# Substitutions in a minibinder against a Neptuniibacter DUF3833 protein

The target is a DUF3833 domain-containing protein from Neptuniibacter, and the sequence used may be a single domain of it.

Target sequence: MTKENFDLLTYFTGTKRAYGLFQDRFGTVRRRFTVDIVGSVQSGQLRLEESFLYDDGETDKRIWLINSQGGNRFIGRADDVIDHATGKVTGSTLHWQYRMNLKVGNRTIKVDFDDWMFMMPDQILINRAEIKKFGLLLGTVFISFSPIPTEDP

The site is a patch of strands and loops with both hydrophobic and positively charged side chains. Facing it is a helical minibinder of 81 residues.

Starting binder: DDDDDDEEAEREFIEILREFLEDFLILKKQNDDPEALEDVRDQIAEDLLQEAVKLFGGDIDDRVFELMRSFMRRLRRIINQ

The predicted pose of the binder on its target:
């Protein structure tokens, strides 16, 4: 039903809830999590504050700063992202790519994230990301974003 | 002068080799499949060349190439263990 490009800055302005999981390369679900997302735009920059809650009770926080570069292209930065992320919107699809420092136990390894996001009906955004190192698939992240319902008094 | 810059870049490249080795060993521990590890080794060769171009520009010293070749042989030996 959408004839126009997905509007990244508009979609993430306000509050969203996400449900996700990490599946390793053998098909085993290793982690489940939720993310509360608050986004705001100032001077053309989208600030996304992500608050993670994992199924083992661990919490984490991440802040993206995202700028449009024209032509449905974007650059993003976050503390765990090496250099910057790049994004491109084509129709209802967002392709978001970056390298990040991933904690594995007490170690950190630099990995490639290749995120594909698809706008669905009812403002649901489906995200499938592959995590790779030296071309080897380490696992896949699945995330579903949705609006937080407004409550009438 | 120029010698100081070359030493710093080479030192940085040696650190990249160390990091790649540590990462390779982590991957081998998680998936000890020689065919998959050979594909990883091929990708590492491409990534190392890109890192060398970033650090040294278009004039990559024969010394740097020998470091890369020696490193790649080391990875091959590890795969065959």
């Amino acid at each position: 039903m959408t004839k126009e490009n997905f509007d990244l800055l508009t979609y993430f302005t306000g509050t969203k809830r996400a449900y996700g999981l990490f599946q390793d390369r053998f098909g085993t679900v290793r982690r489940r999590f939720t993310v509360d997302i608050v986004g705001s735009v100032q001077s053309g920059q989208l600030r996304l504050e992500e608050s993670f809650l994992y199924d083992d009770g661990e919490t984490d926080k991440r802040i993206w700063l995202i700028n449009s570069q024209g032509g449905n292209r974007f650059i993003g930065r976050a503390d765990d992202v090496i250099d910057h992320a790049t994004g491109k919107v084509t129709g209802s699809t967002l392709h978001w790519q970056y390298r990040m420092n991933l904690k594995v136990g007490n170690r950190t390894i630099k990995v490639d994230f290749d995120d594909w996001m698809f706008m669905m009906p009812d403002q649901i955004l489906i995200n499938r990301a592959e995590i790779k190192k030296f071309g080897l698939l380490l696992g896949t992240v699945f995330i579903s974003f949705s609006p937080i319902p407004t409550e009438d008094p | 002068d120029d010698d100081d810059d070359d030493e710093e870049a080479e030192r940085e490249f040696i650190e990249i080799l160390r990091e790649f080795l540590e990462d390779f060993l982590i991957l081998k521990k998680q998936n000890d499949d020689p065919e998959a590890l050979e594909d990883v080794r091929d990708q590492i060769a491409e990534d190392l060349l890109q890192e060398a171009v970033k650090l040294f520009g278009g004039d990559i010293d024969d010394r740097v190439f020998e470091l890369m070749r020696s490193f790649m042989r080391r990875l091959r030996r590890i795969i065959n263990q």

Every structure here is predicted, and every verdict on binding is calculated from those structures, not measured. Each mutant is built from the incumbent, the best design so far, and compared with it. All substitutions are in the binder.

## The first helix

Binder Glu19 forms a salt bridge with target Lys110, and binder Phe20 rests against target Phe134. What does E19A+F20M do?

Result: The pair is predicted to weaken binding, and the starting design stays. The mutant cannot be placed reliably on the target. Losing the charge pair, the aromatic contact or both could be responsible.

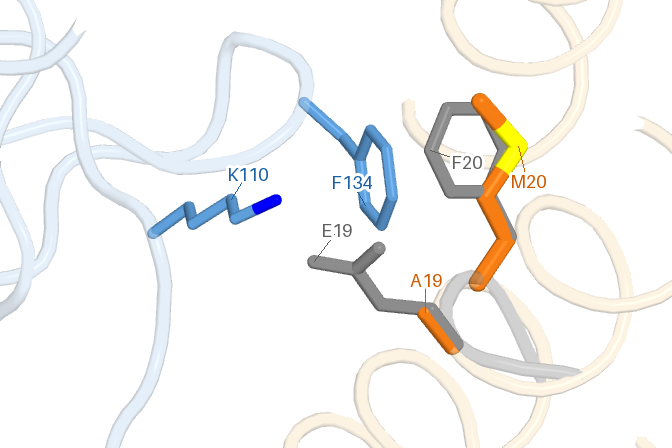
E19A+F20M is laid onto the earlier pose near target Lys110 and Phe134, with old side chains gray, new ones orange and target residues blue. In every panel, a dashed line is a polar contact in that particular model; the text goes by what most predictions agree on, which may be fewer bonds.

Binder Phe24 grazes target Phe134, and binder Ile26 grazes target Arg107. How does F24L+I26L fare?

Result: The calculation sees little difference, so the incumbent stands. Leu24 has no lasting contact, while Leu26 meets target Val104 and Ile109, and binder Asp23 gains a salt bridge to target Arg107. New contacts evidently need not add up to a predicted gain.

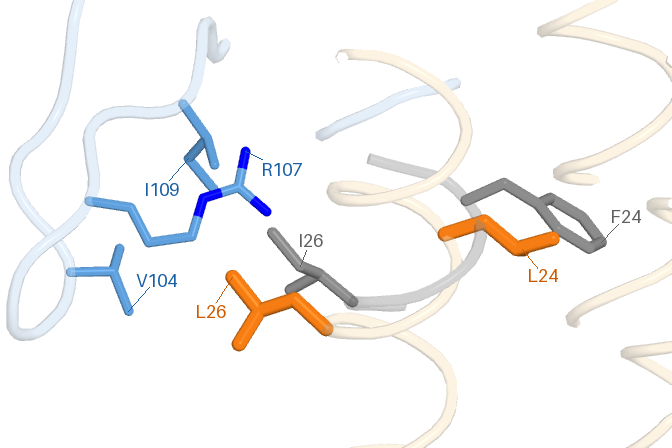
F24L+I26L is shown with target Val104, Arg107 and Ile109.

Binder Gln30 lies at the fringe of target Phe26 and Leu138. What follows from Q30I?

Result: A large predicted gain makes this mutant the incumbent. Ile30 only brushes target Leu138, so the contacts do not explain the size of the effect. A hydrocarbon side chain may suit this greasy neighborhood better than an amide that prefers water.

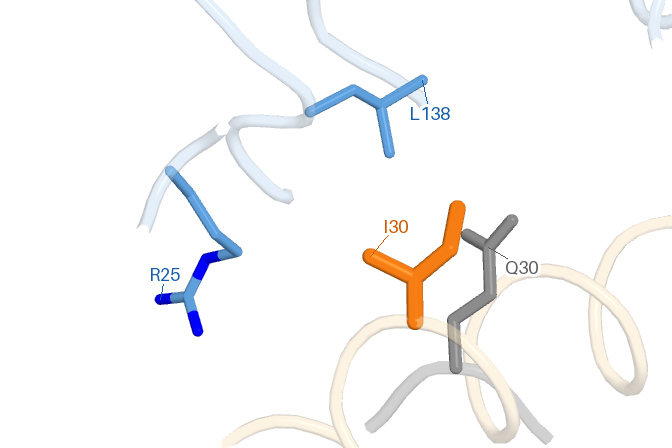
Q30I is shown with target Arg25 and Leu138.

Binder Phe20 still leans on target Phe134, and binder Ile26 now just reaches target Ile109. What about F20D+I26V?

Result: The pair is favored by the calculation and carried forward. Asp20 remains against target Phe134, and Val26 settles against target Val104, Arg107 and Ile109. The smaller branched side chain may fit these strands better, though the credit cannot be divided. An aromatic ring at binder position 20 appears dispensable.

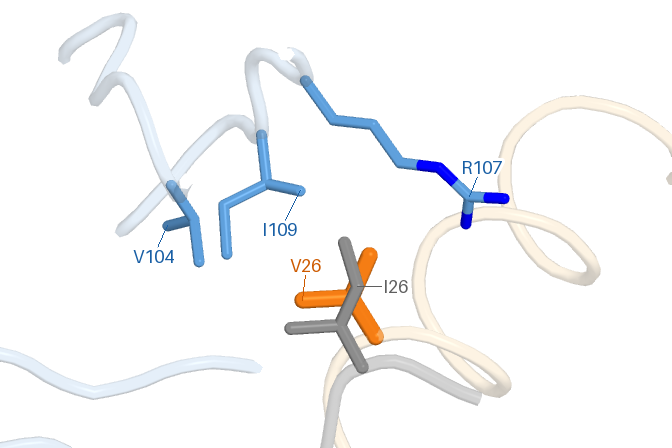
I26V is shown with target Val104, Arg107 and Ile109.

Binder Glu19 pairs with target Lys110. Binder Asp23 pairs with target Lys133 and also contacts target Ile109 and Phe134. Where does E19W+D23M lead?

Result: It is predicted to weaken binding greatly and is dropped. No dependable pose emerges. Neither new side chain can form a salt bridge, which suggests that at least one of these acids helps position the helix.

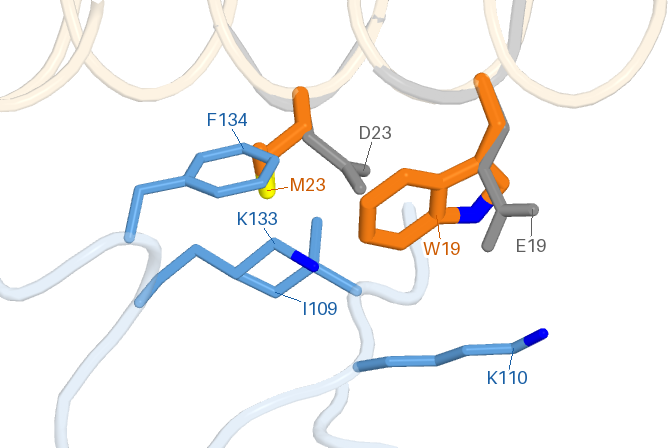
E19W+D23M is laid onto the earlier pose beside target Ile109, Lys110, Lys133 and Phe134.

## The connecting loop and the helices beside it

In the binder's loop, Asn31 hydrogen-bonds to target Arg25. Binder Lys29, Asp33 and Val53 make no persistent target contact. What comes of K29E+N31A+D33E+V53R?

Result: This is a predicted gain, and all four substitutions enter the incumbent. Glu33 forms a salt bridge with target Arg25 and lies against target Phe26, plausibly because it reaches farther than aspartate. Ala31 also meets target Arg25, Glu29 skims target Arg107, and Arg53 stays clear. Binder Ile30 closes on target Leu138, while binder Asp20 eases away from target Phe134. This mutant alone cannot show which substitution matters most.

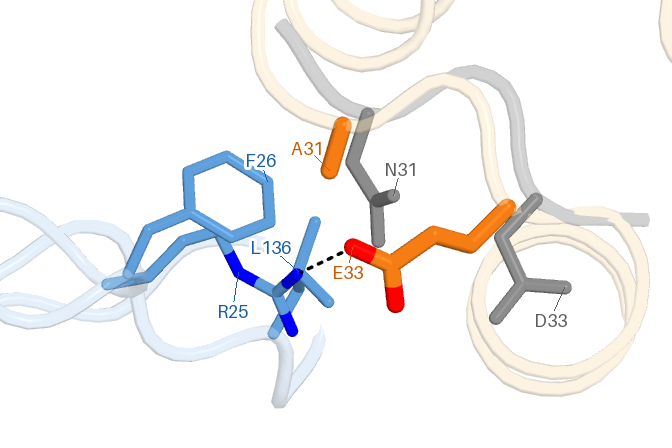
N31A and D33E are shown with target Arg25, Phe26 and Leu136.

Binder Glu22 lightly touches target Arg107, as binder Ala36 does target Leu136. What is the effect of E22S+A36F?

Result: Predicted binding is about level, and the incumbent is kept. Ser22 hydrogen-bonds to target Arg107, and Phe36 contacts target Arg25 and Leu136. However, binder Leu27 shifts from target Lys133 and Leu136 to Ile109 and Phe134, and binder Ile30 loses its packing with target Leu138. Gains and losses may cancel.

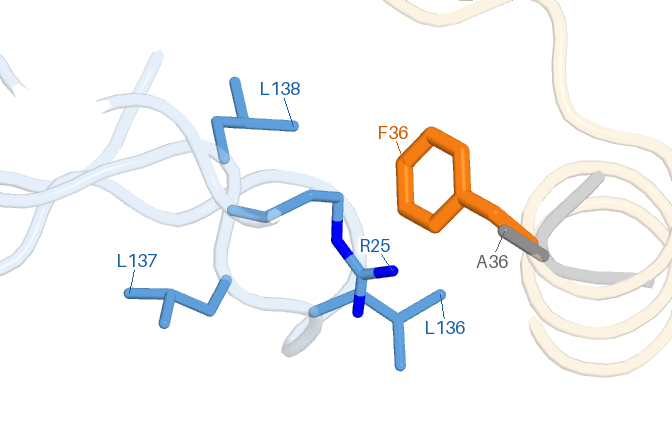
A36F is shown near target Arg25, Leu136 and Leu138, with the old binder laid onto the new pose.

Binder Glu19 pairs with target Lys110, and binder Ala31 contacts target Arg25. On the second helix, Ala36 grazes target Leu136 and Ile44 rests on target Phe134. How does E19D+A31T+A36G+I44A compare?

Result: The calculation strongly disfavors the set, and it is discarded. Asp19 keeps its salt bridge and Ala44 still meets target Phe134, but Thr31 only grazes target Leu136 and Gly36 loses touch. The bridge from binder Glu33 to target Arg25 also disappears. A displaced loop, a helix loosened by glycine or thinner packing at position 44 could each contribute.

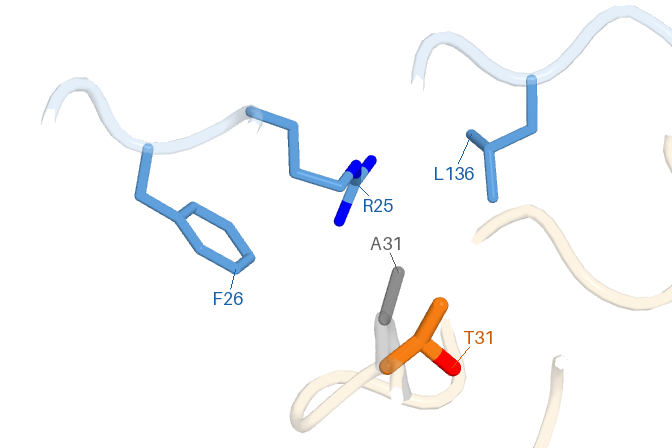
A31T is shown with target Arg25, Phe26 and Leu136.

Binder Asp20 is in slight contact with target Phe134, and binder Val40 sits against target Phe134 and Leu136. Binder Ala31 and Glu33 engage target Arg25, with Glu33 also on target Phe26. What happens with D20E+A31E+E33F+V40F?

Result: The predicted loss is large, so nothing is retained. The model finds no trustworthy arrangement of the complex. Phenylalanine may crowd the space valine filled, and the salt bridge from position 33 is no longer possible, but neither cause is isolated.

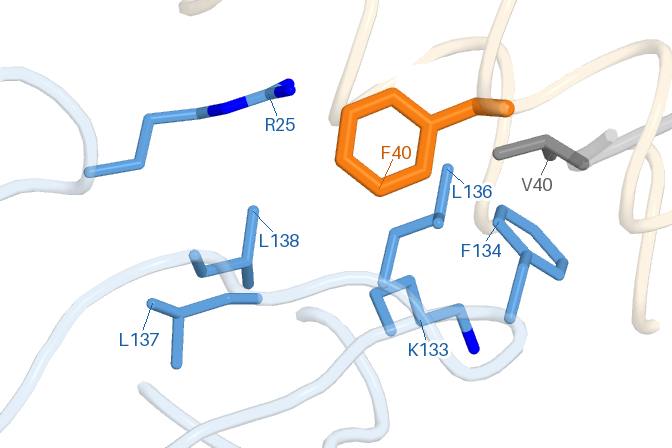
V40F is shown with target Arg25, Lys133, Phe134, Leu136 and Leu138.

Binder Asp23 contacts target Ile109 and pairs with target Lys133, while binder Ile30 lies against target Leu138. What does D23L+I30T bring?

Result: Binding is predicted to weaken sharply, and the incumbent stays. The binder adopts a different pose, with Leu23 against target Lys133 and Leu138 and Thr30 against the target's Arg30. Removing a charge pair while making a hydrophobic contact more polar may leave too little to hold the earlier placement.

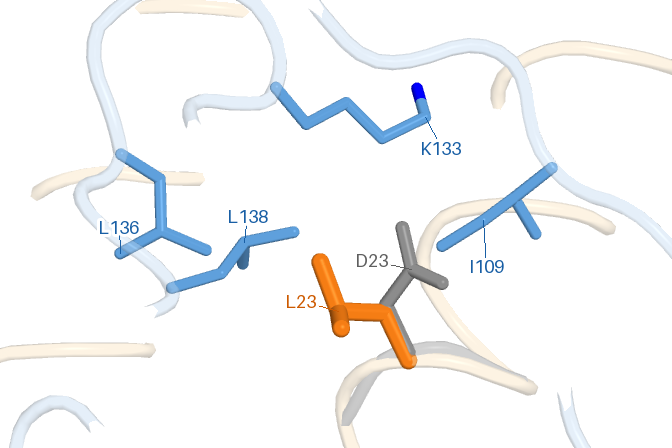
D23L is shown near target Ile109, Lys133, Leu136 and Leu138, with the old binder laid onto the new pose.

Binder Asp20 and Leu25 skim target Phe134 and Arg107, respectively. Binder Glu33 engages target Arg25 and Phe26, and binder Ile44 meets target Phe134. What should we expect from D20W+L25Q+E33W+I44L?

Result: The combination is disfavored by the calculation and set aside. Trp33 spreads across target Arg25, Phe26, Leu136 and Leu138, Trp20 and Leu44 contact target Phe134, and Gln25 remains marginal. Binder Ala31 and Gln43 lose their packing. The broader hydrophobic contact may not repay these losses and the missing salt bridge at position 33.

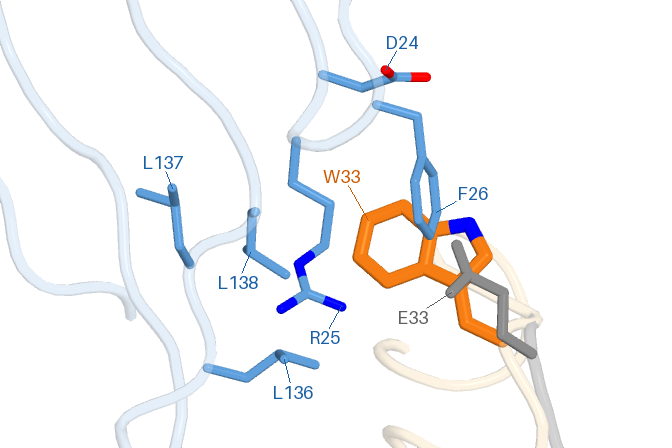
E33W is shown near target Arg25, Phe26, Leu136 and Leu138, with the old binder laid onto the new pose.

Binder Glu35, on the second helix, has no regular partner on the target. Does E35D matter?

Result: The prediction is essentially unchanged, and the incumbent remains. Asp35 also stays off the target, although binder Asp20 gains packing and Ile30 loses it. Keeping the charge at a position outside the interface probably disturbs little.

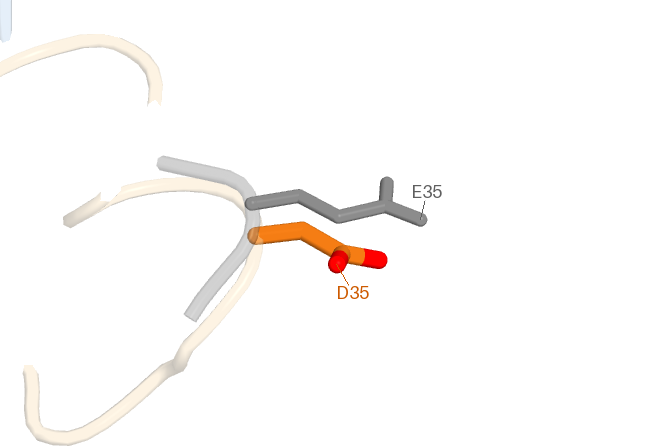
E35D is shown with no target residue close enough to draw.

## The central contacts and their rim

Binder Leu27 nestles among target Lys133, Leu136 and Leu138. What does L27D do there?

Result: This single substitution gives a large predicted loss and is not kept. No convincing pose is found. Although a target lysine is nearby, aspartate would probably have to shed water beside the target's leucines, while giving up the hydrophobic packing of Leu27.

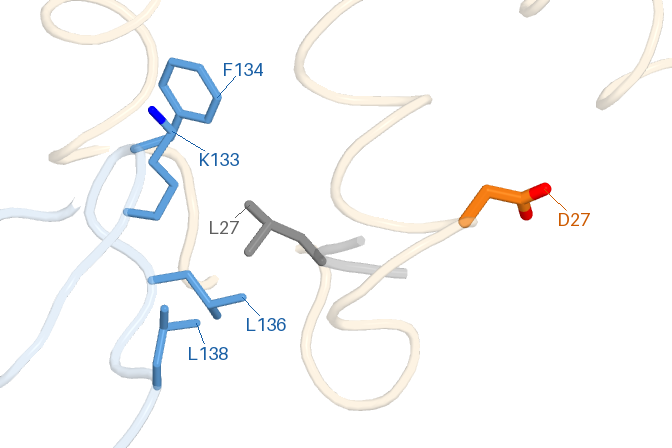
L27D is laid onto the earlier pose among target Lys133, Phe134, Leu136 and Leu138.

Binder Glu33 pairs with target Arg25 and rests on target Phe26. How does the charge reversal E33K fare?

Result: It is predicted to weaken binding, leaving the incumbent in place. Lys33 makes no sustained contact, and binder Ile30 and Ala31 lose their packing, though binder Asp32 now meets target Phe26. Lysine cannot pair with arginine and may be repelled by it. With the substitution tested alone, the case for glutamate here is more direct.

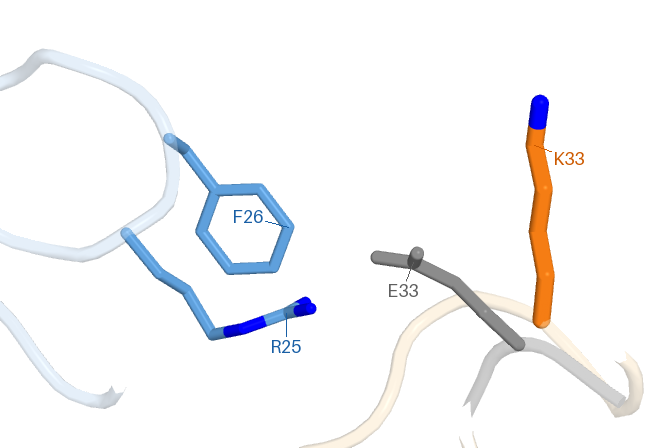
E33K is shown with target Arg25 and Phe26.

Binder Ala36 just reaches target Leu136, and Leu75, on the binder's third helix, makes no steady contact. What is the verdict on A36F+L75M?

Result: The calculation rates it about even with the incumbent, which stays. Met75 remains off the target, and Phe36 again meets target Arg25 and Leu136. Binder Leu27, Ile30 and Ala31 lose or exchange partners, so the ring seems to redistribute the packing without improving it.

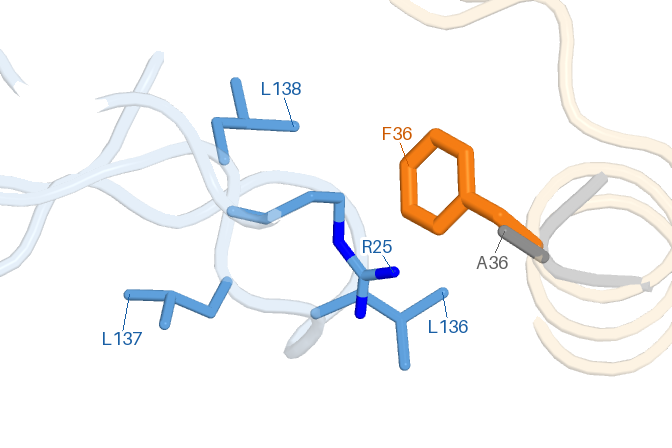
A36F is shown beside target Arg25, Leu136 and Leu138, with the old binder laid onto the new pose.

With binder Ala36 at the edge of target Leu136 and binder Ile44 against target Phe134, what does A36F+I44A yield?

Result: The pair is strongly disfavored by the calculation and is not adopted. Phe36 contacts target Arg25 and Leu138, Ala44 still touches target Phe134, and binder Leu27, Ile30 and Ala31 each lose a contact. Because A36F is roughly neutral in its other pairings, I44A is the likelier cause. A methyl group may be too small to support the target's ring or the binder's own core.

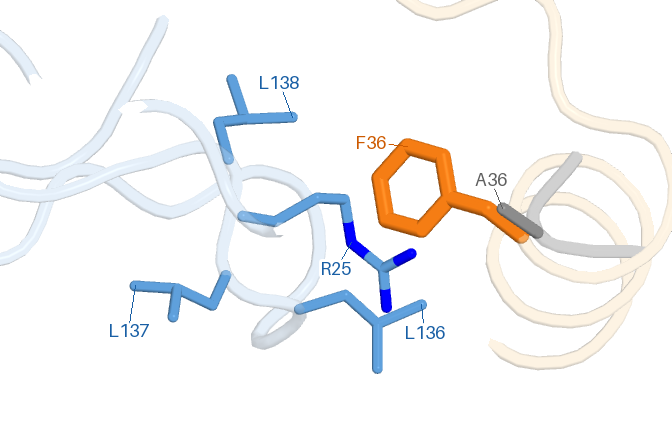
A36F is shown next to target Arg25, Leu136 and Leu138, with the old binder laid onto the new pose.

## The whole interface

The best design is the starting binder with F20D+I26V+K29E+Q30I+N31A+D33E+V53R. It is predicted to bind far more strongly than the start, with a confidently modelled interface.

Final binder: DDDDDDEEAEREFIEILREDLEDFLVLKEIADEPEALEDVRDQIAEDLLQEARKLFGGDIDDRVFELMRSFMRRLRRIINQ

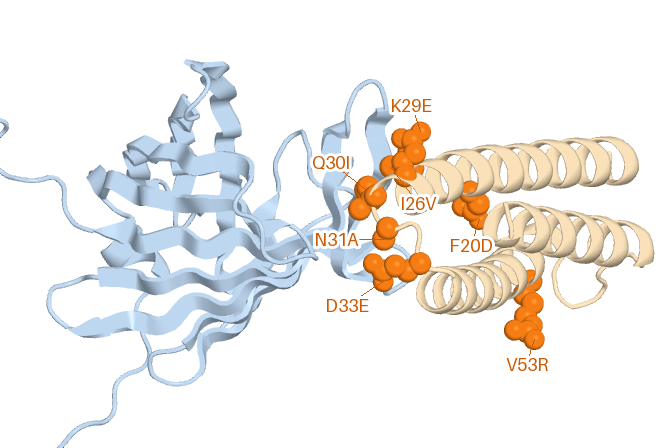
The final complex is shown with the target pale blue, the binder pale orange and the side chains that differ from the start as orange spheres.

The predictions favor a hydrophobic center bordered by acids. Binder Leu27 and Ile30 cover the area around target Leu136 and Leu138, and binder Val26 fits against target Val104, Arg107 and Ile109. Binder Val40, Gln43 and Ile44 surround target Phe134. At the rim, binder Glu19, Asp23 and Glu33 pair with target Lys110, Lys133 and Arg25, respectively, and the small binder Ala31 lies against that arginine.

The clearest things to avoid are aspartate at binder position 27 and lysine at 33, each disfavored on its own, and probably alanine at 44. Replacing the rim acids with hydrophobic residues is also disfavored, though only ever in combination with other substitutions, and added aromatic bulk brings no predicted gain. The calculations favor moderate aliphatic side chains in the center and acids within reach of the target's positive charges.